# Tuning a minibinder against an Actinomycetes response regulator

The target is a two-component system response regulator from Actinomycetes, possibly just one of its domains.

Target sequence: MIRVLLADDEAMIRAGVAAILSADDDIEVVSEAGDGREAVEQARRTRPDVALVDIRMPRLGGLAAVEEIRGLLPGTGVIMLTTLRRGRLHRARPRR

Starting binder sequence: SLLEKKGRVAKKTAEWAEKNGIEIELDILDENGNTAILKRDGRFAPSDPDNEEAVRVLREILQ

All structures and outcomes here come from computation, and none has been measured by experiment.

## Step 1: V9F/L29V

With V9F/L29V, the binder is predicted to hold far more loosely than the parent sequence, meaning the best design so far. In the parent, Val9 on the binder's first helix nestles against target Leu21, Val50 and Ile79. Leu29, on its first strand, lies against target Arg70, Val78 and Met80 and shares a backbone hydrogen bond with Val78.

The variant cannot be placed reliably on the target. A rigid ring may crowd the helix, or the shorter valine may weaken the strand's grip, but the effects cannot be separated. Both replacements are dropped.

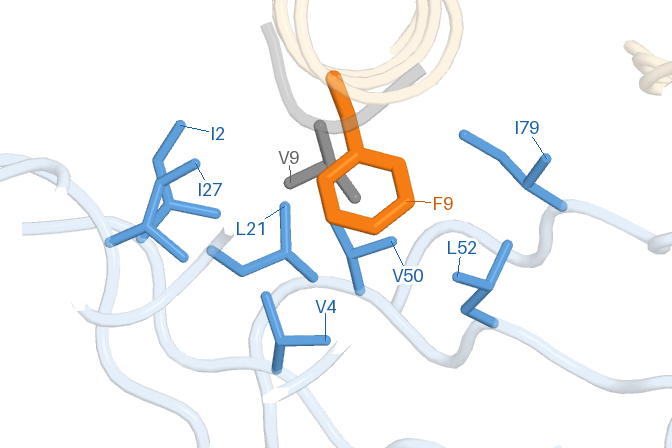
V9F near target Leu21, Val50 and Ile79, with the old side chain in gray, the new one in orange and target residues in blue. The close-ups each come from a single predicted structure, whose polar contacts are dashed; the text counts only contacts that most of the models share.

## Step 2: K5N/L26R/L29R

K5N/L26R/L29R greatly destabilizes the modelled complex. The parent's Lys5 forms a salt bridge with target Asp49, its Leu26 rests on target Ile79 and Leu81, and its Leu29 covers target Val78 and Met80.

Again, no trustworthy arrangement emerges. Asparagine cannot supply the lysine's charge, and the arginines bring charge to a largely nonpolar surface, so any of these replacements could be costly. The parent sequence stays.

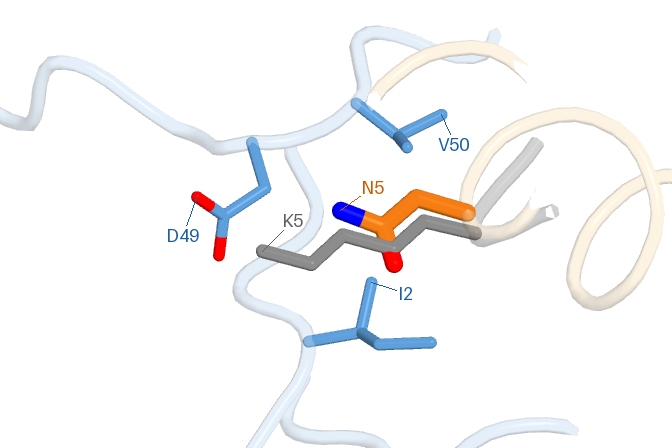
K5N beside target Ile2, Asp49 and Val50.

## Step 3: K6Q/G21K

In silico, K6Q/G21K should raise affinity for the target. Lys6 on the binder's helix lies against target Val50, Gly77 and Ile79. Gln6 gives up Val50, keeps the others and adds a hydrogen bond to the backbone of target Val78. Binder position 21, in a loop, makes no lasting contact as glycine or lysine.

A neutral amide that satisfies a backbone group plausibly suits this spot better than a charge, although this step does not isolate it. Both replacements enter the parent sequence.

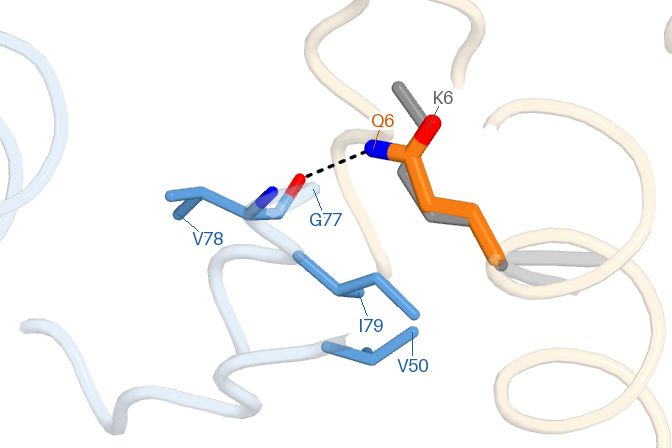
K6Q among target Val50, Gly77, Val78 and Ile79.

## Step 4: Q6F

Q6F brings predicted binding down relative to the parent sequence. The binder's new Phe6 spreads across target Val50, Gly77, Val78 and Ile79, but cannot make glutamine's hydrogen bond. Elsewhere, binder Leu2, Val9 and Leu29 lose their packing with target Thr76, Leu21 and Val78, respectively. The ring seems to gain its contacts at its neighbours' expense, and Gln6 stays.

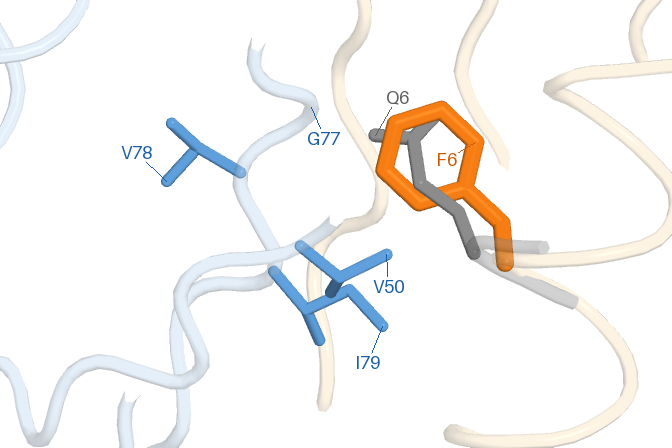
Q6F with target Val50, Gly77, Val78 and Ile79.

## Step 5: V9M/W16N

The V9M/W16N binder is expected to be on par with the parent sequence. Its Met9 keeps target Leu21 and Val50, leaves Ile79 and reaches Ile2 and Val4. Further along the helix, Trp16 covers target Ile13, Gly16, Val17 and Ile20, whereas Asn16 meets only Ile20.

The salt bridge to target Asp24 also passes from binder Arg8 to Lys12. Gains may offset losses, or both replacements may matter little. Neither is kept.

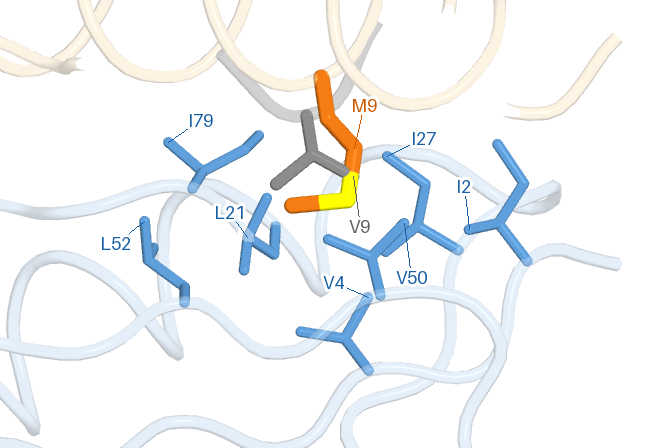
V9M surrounded by target Ile2, Val4, Leu21, Val50 and Ile79.

## Step 6: K12R/E25V/D30Q

K12R/E25V/D30Q leaves the computed stability of the complex about unchanged. On the binder's helix, Arg12 turns a simple contact with target Asp24 into a salt bridge. On the strand, Val25 loses glutamate's salt bridge to target Arg93 and leans on target Leu84 instead.

The hydrogen bonds from binder positions 25 and 30 to target Thr82 and Arg70 survive, as bonds made by the backbone often do. None of these replacements is carried forward.

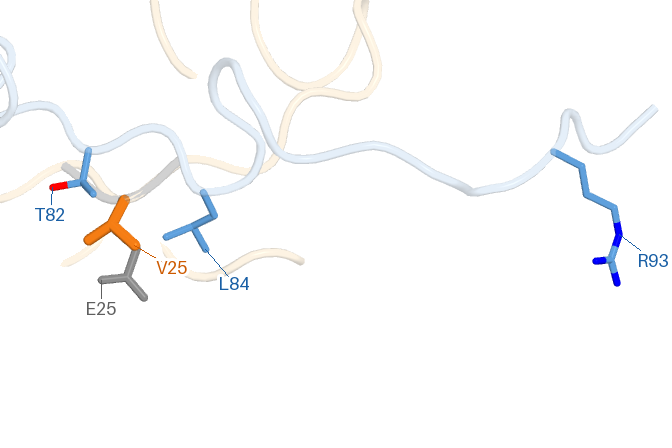
E25V beside target Thr82, Leu84 and Arg93.

## Step 7: E31S

By the calculation, E31S should not appreciably alter affinity. This binder loop residue only grazes target Arg70, whether as glutamate or serine, so removing its charge breaks no salt bridge with the target. A new contact between binder Thr13 and target Val17 brings no evident benefit, and Glu31 stays.

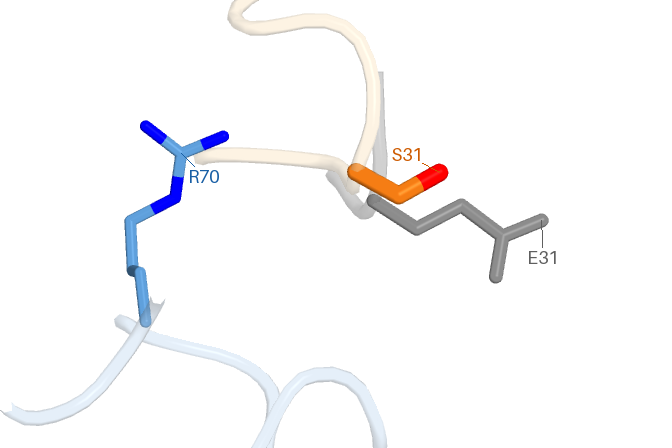
E31S near target Arg70.

## Step 8: Q6K/I24V

With Q6K/I24V, predicted binding falls below that of the parent sequence. The binder's restored Lys6 still meets target Gly77 and Ile79 but lacks the hydrogen bond to Val78. On the strand, Val24 touches target Leu81 and Thr83 just as isoleucine does. The lost hydrogen bond looks the likelier cause, though the replacements arrive together. Both are dropped.

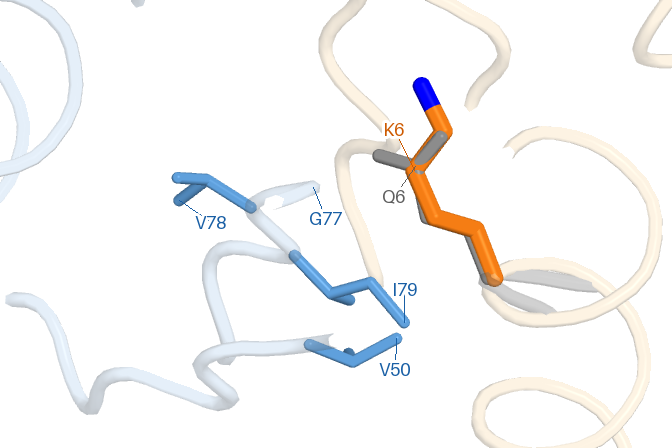
Q6K next to target Val50, Gly77, Val78 and Ile79.

## Step 9: R8D/S47M

The R8D/S47M binder is predicted to hold about as tightly as the parent sequence. Its helix loses the salt bridges from Arg8 to target Asp24 and Asp26, and Asp8 merely brushes target Ile2. Binder loop position 47 has no stable target contact in either form.

Reversing a charge beside an acidic patch might seem costly, but binder Lys12 now pairs with target Asp24 and may compensate. The parent is unchanged.

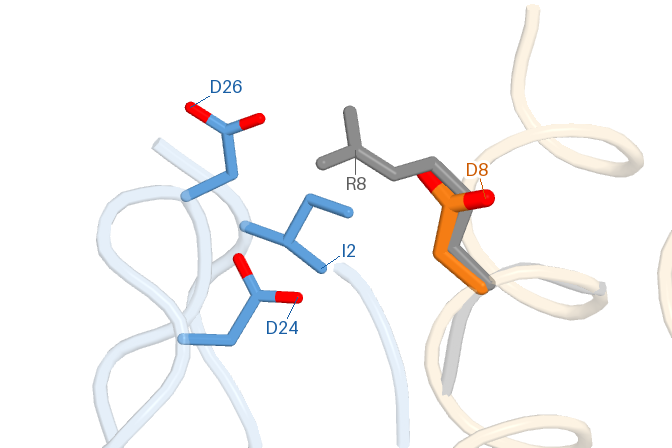
R8D near target Ile2, Asp24 and Asp26.

## Step 10: I24V

I24V alone leaves the modelled complex about as stable as before. One carbon smaller, the binder's Val24 keeps target Leu81 but no longer reaches Thr83, while binder Lys12 slips away from target Asp24. Either branched nonpolar side chain seems adequate here, which points to Q6K as the liability in step 8. The parent sequence retains Ile24.

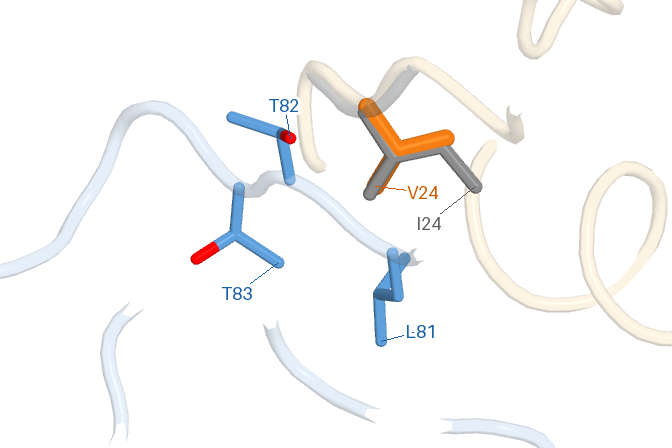
I24V alongside target Leu81, Thr82 and Thr83.

## Step 11: V9F/E23N/D30N

In silico, V9F/E23N/D30N should lower affinity. The binder's Phe9 adds target Val4 and Leu52 to valine's contacts, but binder Thr13 loses Leu52, and the salt bridge to target Asp24 shifts from binder Arg8 to Lys12. In the binder's loops, Asn23 keeps the backbone bond with target Leu84 and rests against it, while Asn30 loses the bond to target Arg70.

As in step 1, the ring may fit awkwardly, but neither step tests it alone. The replacements are discarded.

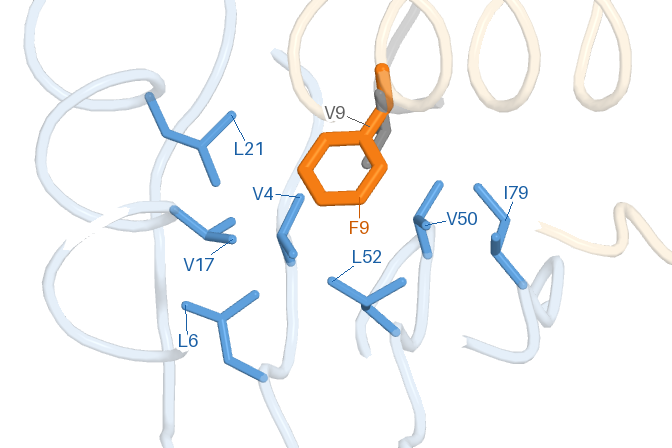
V9F among target Val4, Leu21, Val50, Leu52 and Ile79.

## Step 12: Q6H/D27A

Q6H/D27A sends computed binding down against the parent sequence. The binder's His6 preserves glutamine's contacts, including the hydrogen bond to target Val78, and Ala27 on the strand preserves both packing and backbone pairing with target Met80.

Only the contact between binder Leu2 and target Thr76 disappears, so the contacts explain little. Keeping the Val78 bond evidently does not guarantee the outcome. Neither replacement is kept.

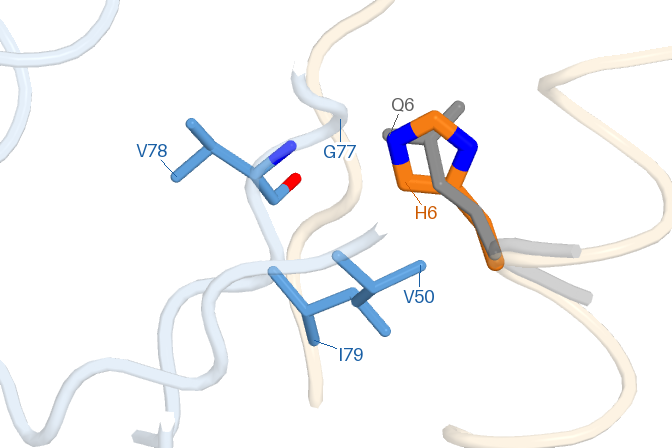
Q6H with target Val50, Gly77, Val78 and Ile79.

## Step 13: L2V

The L2V binder is expected to roughly match the parent sequence. Leu2, at the start of the binder's helix, rests on target Thr76 and Gly77, while the shorter valine only skims those residues and Gly75. This packing appears to contribute little, and Leu2 remains.

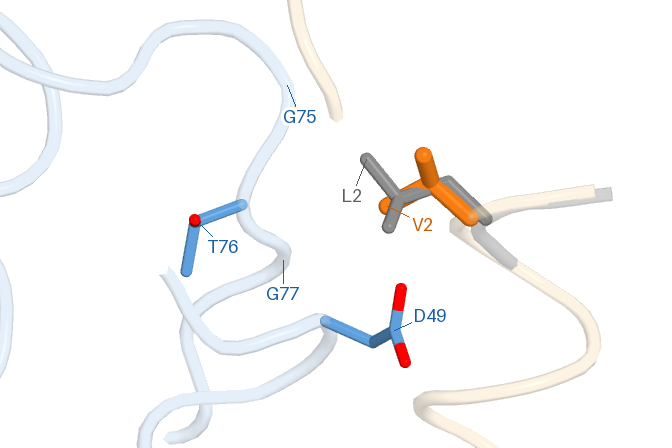
L2V near target Gly75, Thr76 and Gly77.

## Step 14: D30N

D30N makes no real difference to the predicted stability of the complex. The binder loop loses its backbone hydrogen bond to target Arg70, leaving Asn30 in only glancing contact. Since that loss is tolerated alone, the decline in step 11 more likely involves V9F, E23N or the combination. Asp30 stays.

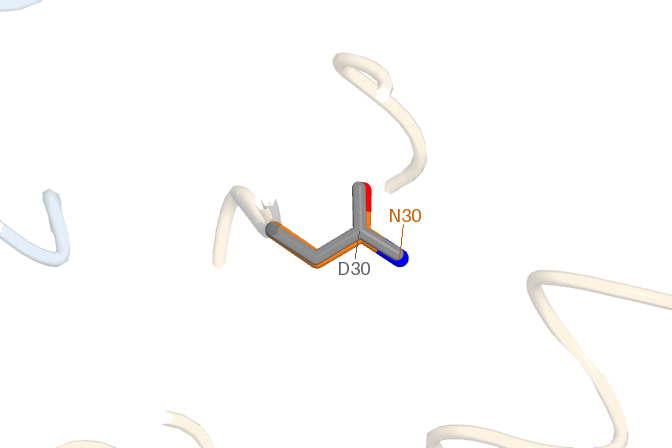
D30N on the binder, with no target residue close enough to be shown.

## Step 15: R8I/N32T

According to the model, R8I/N32T should leave affinity about where it is. The binder's Ile8 keeps the contact with target Ile2 but cannot form salt bridges with Asp24 and Asp26. In the binder's loop, Thr32 gives up asparagine's faint contact with target Arg70. As in step 9, binder Lys12 pairs with target Asp24, perhaps cushioning the loss. The parent sequence stands.

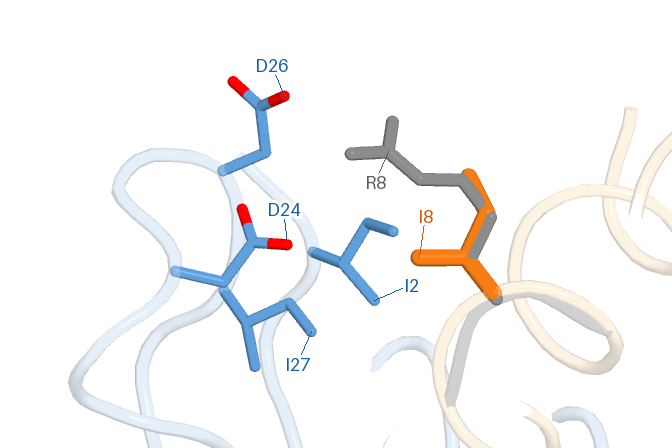
R8I beside target Ile2, Asp24, Asp26 and Ile27.

## Step 16: K12Q/E25Q

With K12Q/E25Q, predicted binding is flat against the parent sequence. The binder's Gln12 trades lysine's packing against target Leu21 and Asp24 for a hydrogen bond to Asp24. Its Gln25 loses the salt bridge to target Arg93, keeps the backbone bond with Thr82 and settles against Leu84. Together with step 6, this suggests the charge at binder position 25 is dispensable. Neither replacement is adopted.

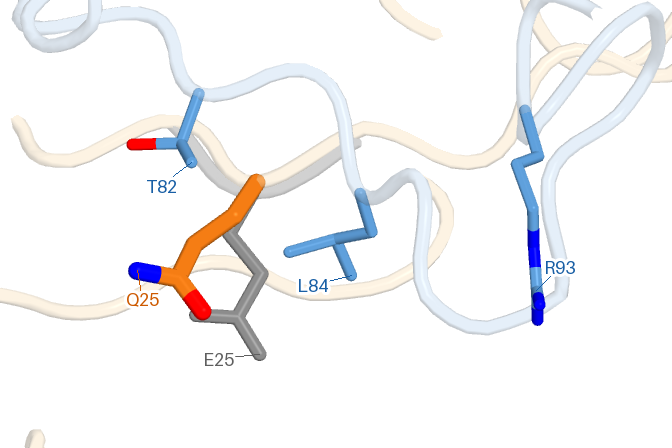
E25Q with target Thr82, Leu84 and Arg93.

## Step 17: R8K/I24V/N51D

The R8K/I24V/N51D binder is predicted to hold far more tightly than the parent sequence. Its Lys8 retains the salt bridges to target Asp24 and Asp26, Val24 still meets target Leu81 and Thr83, and loop position 51 has no lasting target contact before or after.

Elsewhere, binder Gln6 gains target Val50, binder Lys12 pairs with target Asp24, and the backbone bond to target Arg70 moves from binder Asp30 to Glu31. The binder may be seated better, but these modest shifts do not explain so large a gain. I24V was neutral alone and the others are not isolated, so none can take the credit. All three join the parent sequence.

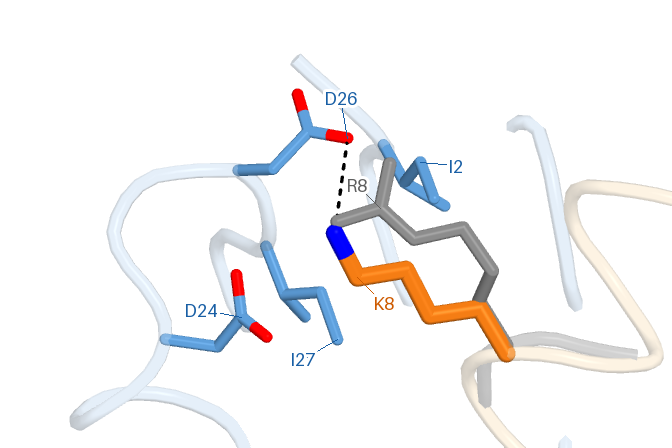
R8K near target Ile2, Asp24, Asp26 and Ile27.

## Step 18: D41R

D41R stabilizes the modelled complex. Neither aspartate nor arginine at this binder loop position touches the target consistently, and the only interface change is the loss of the salt bridge between binder Lys12 and target Asp24. The contacts do not account for the gain, which might come from the binder's own fold or overall charge. Arg41 is carried forward.

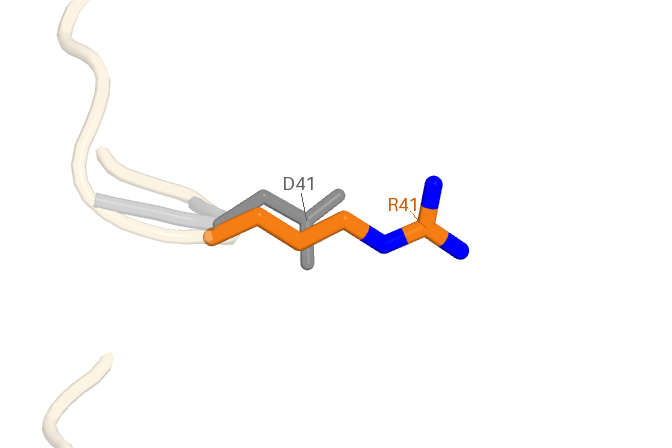
D41R on the binder, with no target residue near enough to appear.

## Step 19: K5R/E23A/E31I

In silico, K5R/E23A/E31I should lower affinity sharply. The binder's Arg5 keeps the salt bridge to target Asp49, though with less packing, and Ala23 keeps its contacts with target Leu84. Binder Ile31, however, loses the backbone hydrogen bond to target Arg70, as does neighbouring Asn32, and binder Glu25 parts from target Leu84.

New contacts along the helix, including a salt bridge from binder Lys8 to target Asp24, do not make up the difference. A loop loosened from Arg70 may contribute, but no replacement is tested alone. All are dropped.

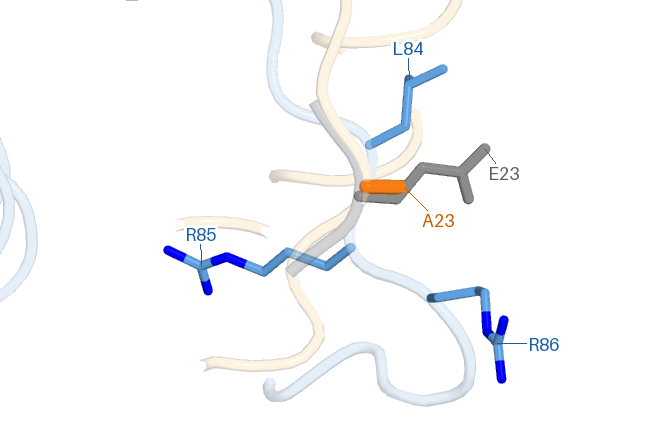
E23A beside target Leu84, Arg85 and Arg86.

## What this target wants from a binder

The best design is the one from step 18, carrying K6Q/R8K/G21K/I24V/D41R/N51D. It is predicted to bind far better than the start, with a confidently modelled interface.

Final binder sequence: SLLEKQGKVAKKTAEWAEKNKIEVELDILDENGNTAILKRRGRFAPSDPDDEEAVRVLREILQ

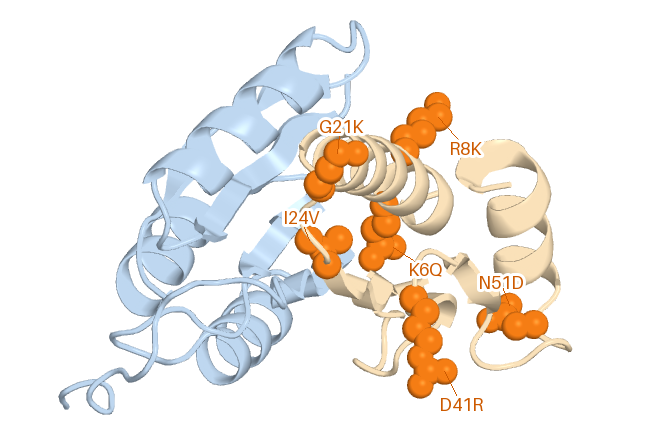
The whole final complex, with the target in pale blue, the binder in pale orange and the side chains that differ from the start as orange spheres.

The predictions favor a binder that lays a strand along the target's backbone and a helix over its nonpolar face. Binder positions 23, 25, 27 and 29 pair with target Leu84, Thr82, Met80 and Val78. Valine or isoleucine at binder position 24, together with Leu26, Ile28 and Leu29, supplies nonpolar packing, and the following loop offers its backbone to target Arg70.

On the binder's helix, Val9, Thr13 and Trp16 cover the nonpolar face, though the need for tryptophan is not established. Glutamine is favored at position 6, where it can hydrogen bond to target Val78. Binder Lys5 and Lys8 meet target Asp49 and Asp26. The positive charge at binder position 8 or 12 appears expendable while the other remains, and positions 2, 25 and 30 tolerate the replacements tried.

The predictions disfavor phenylalanine at binder position 6, and probably lysine too. Phenylalanine at 9, arginines on the nonpolar strand, Q6H/D27A and K5R/E23A/E31I are also best avoided, although that evidence comes only from combined replacements. Finally, D41R suggests that loops outside the interface are worth exploring, since they too can improve predicted binding.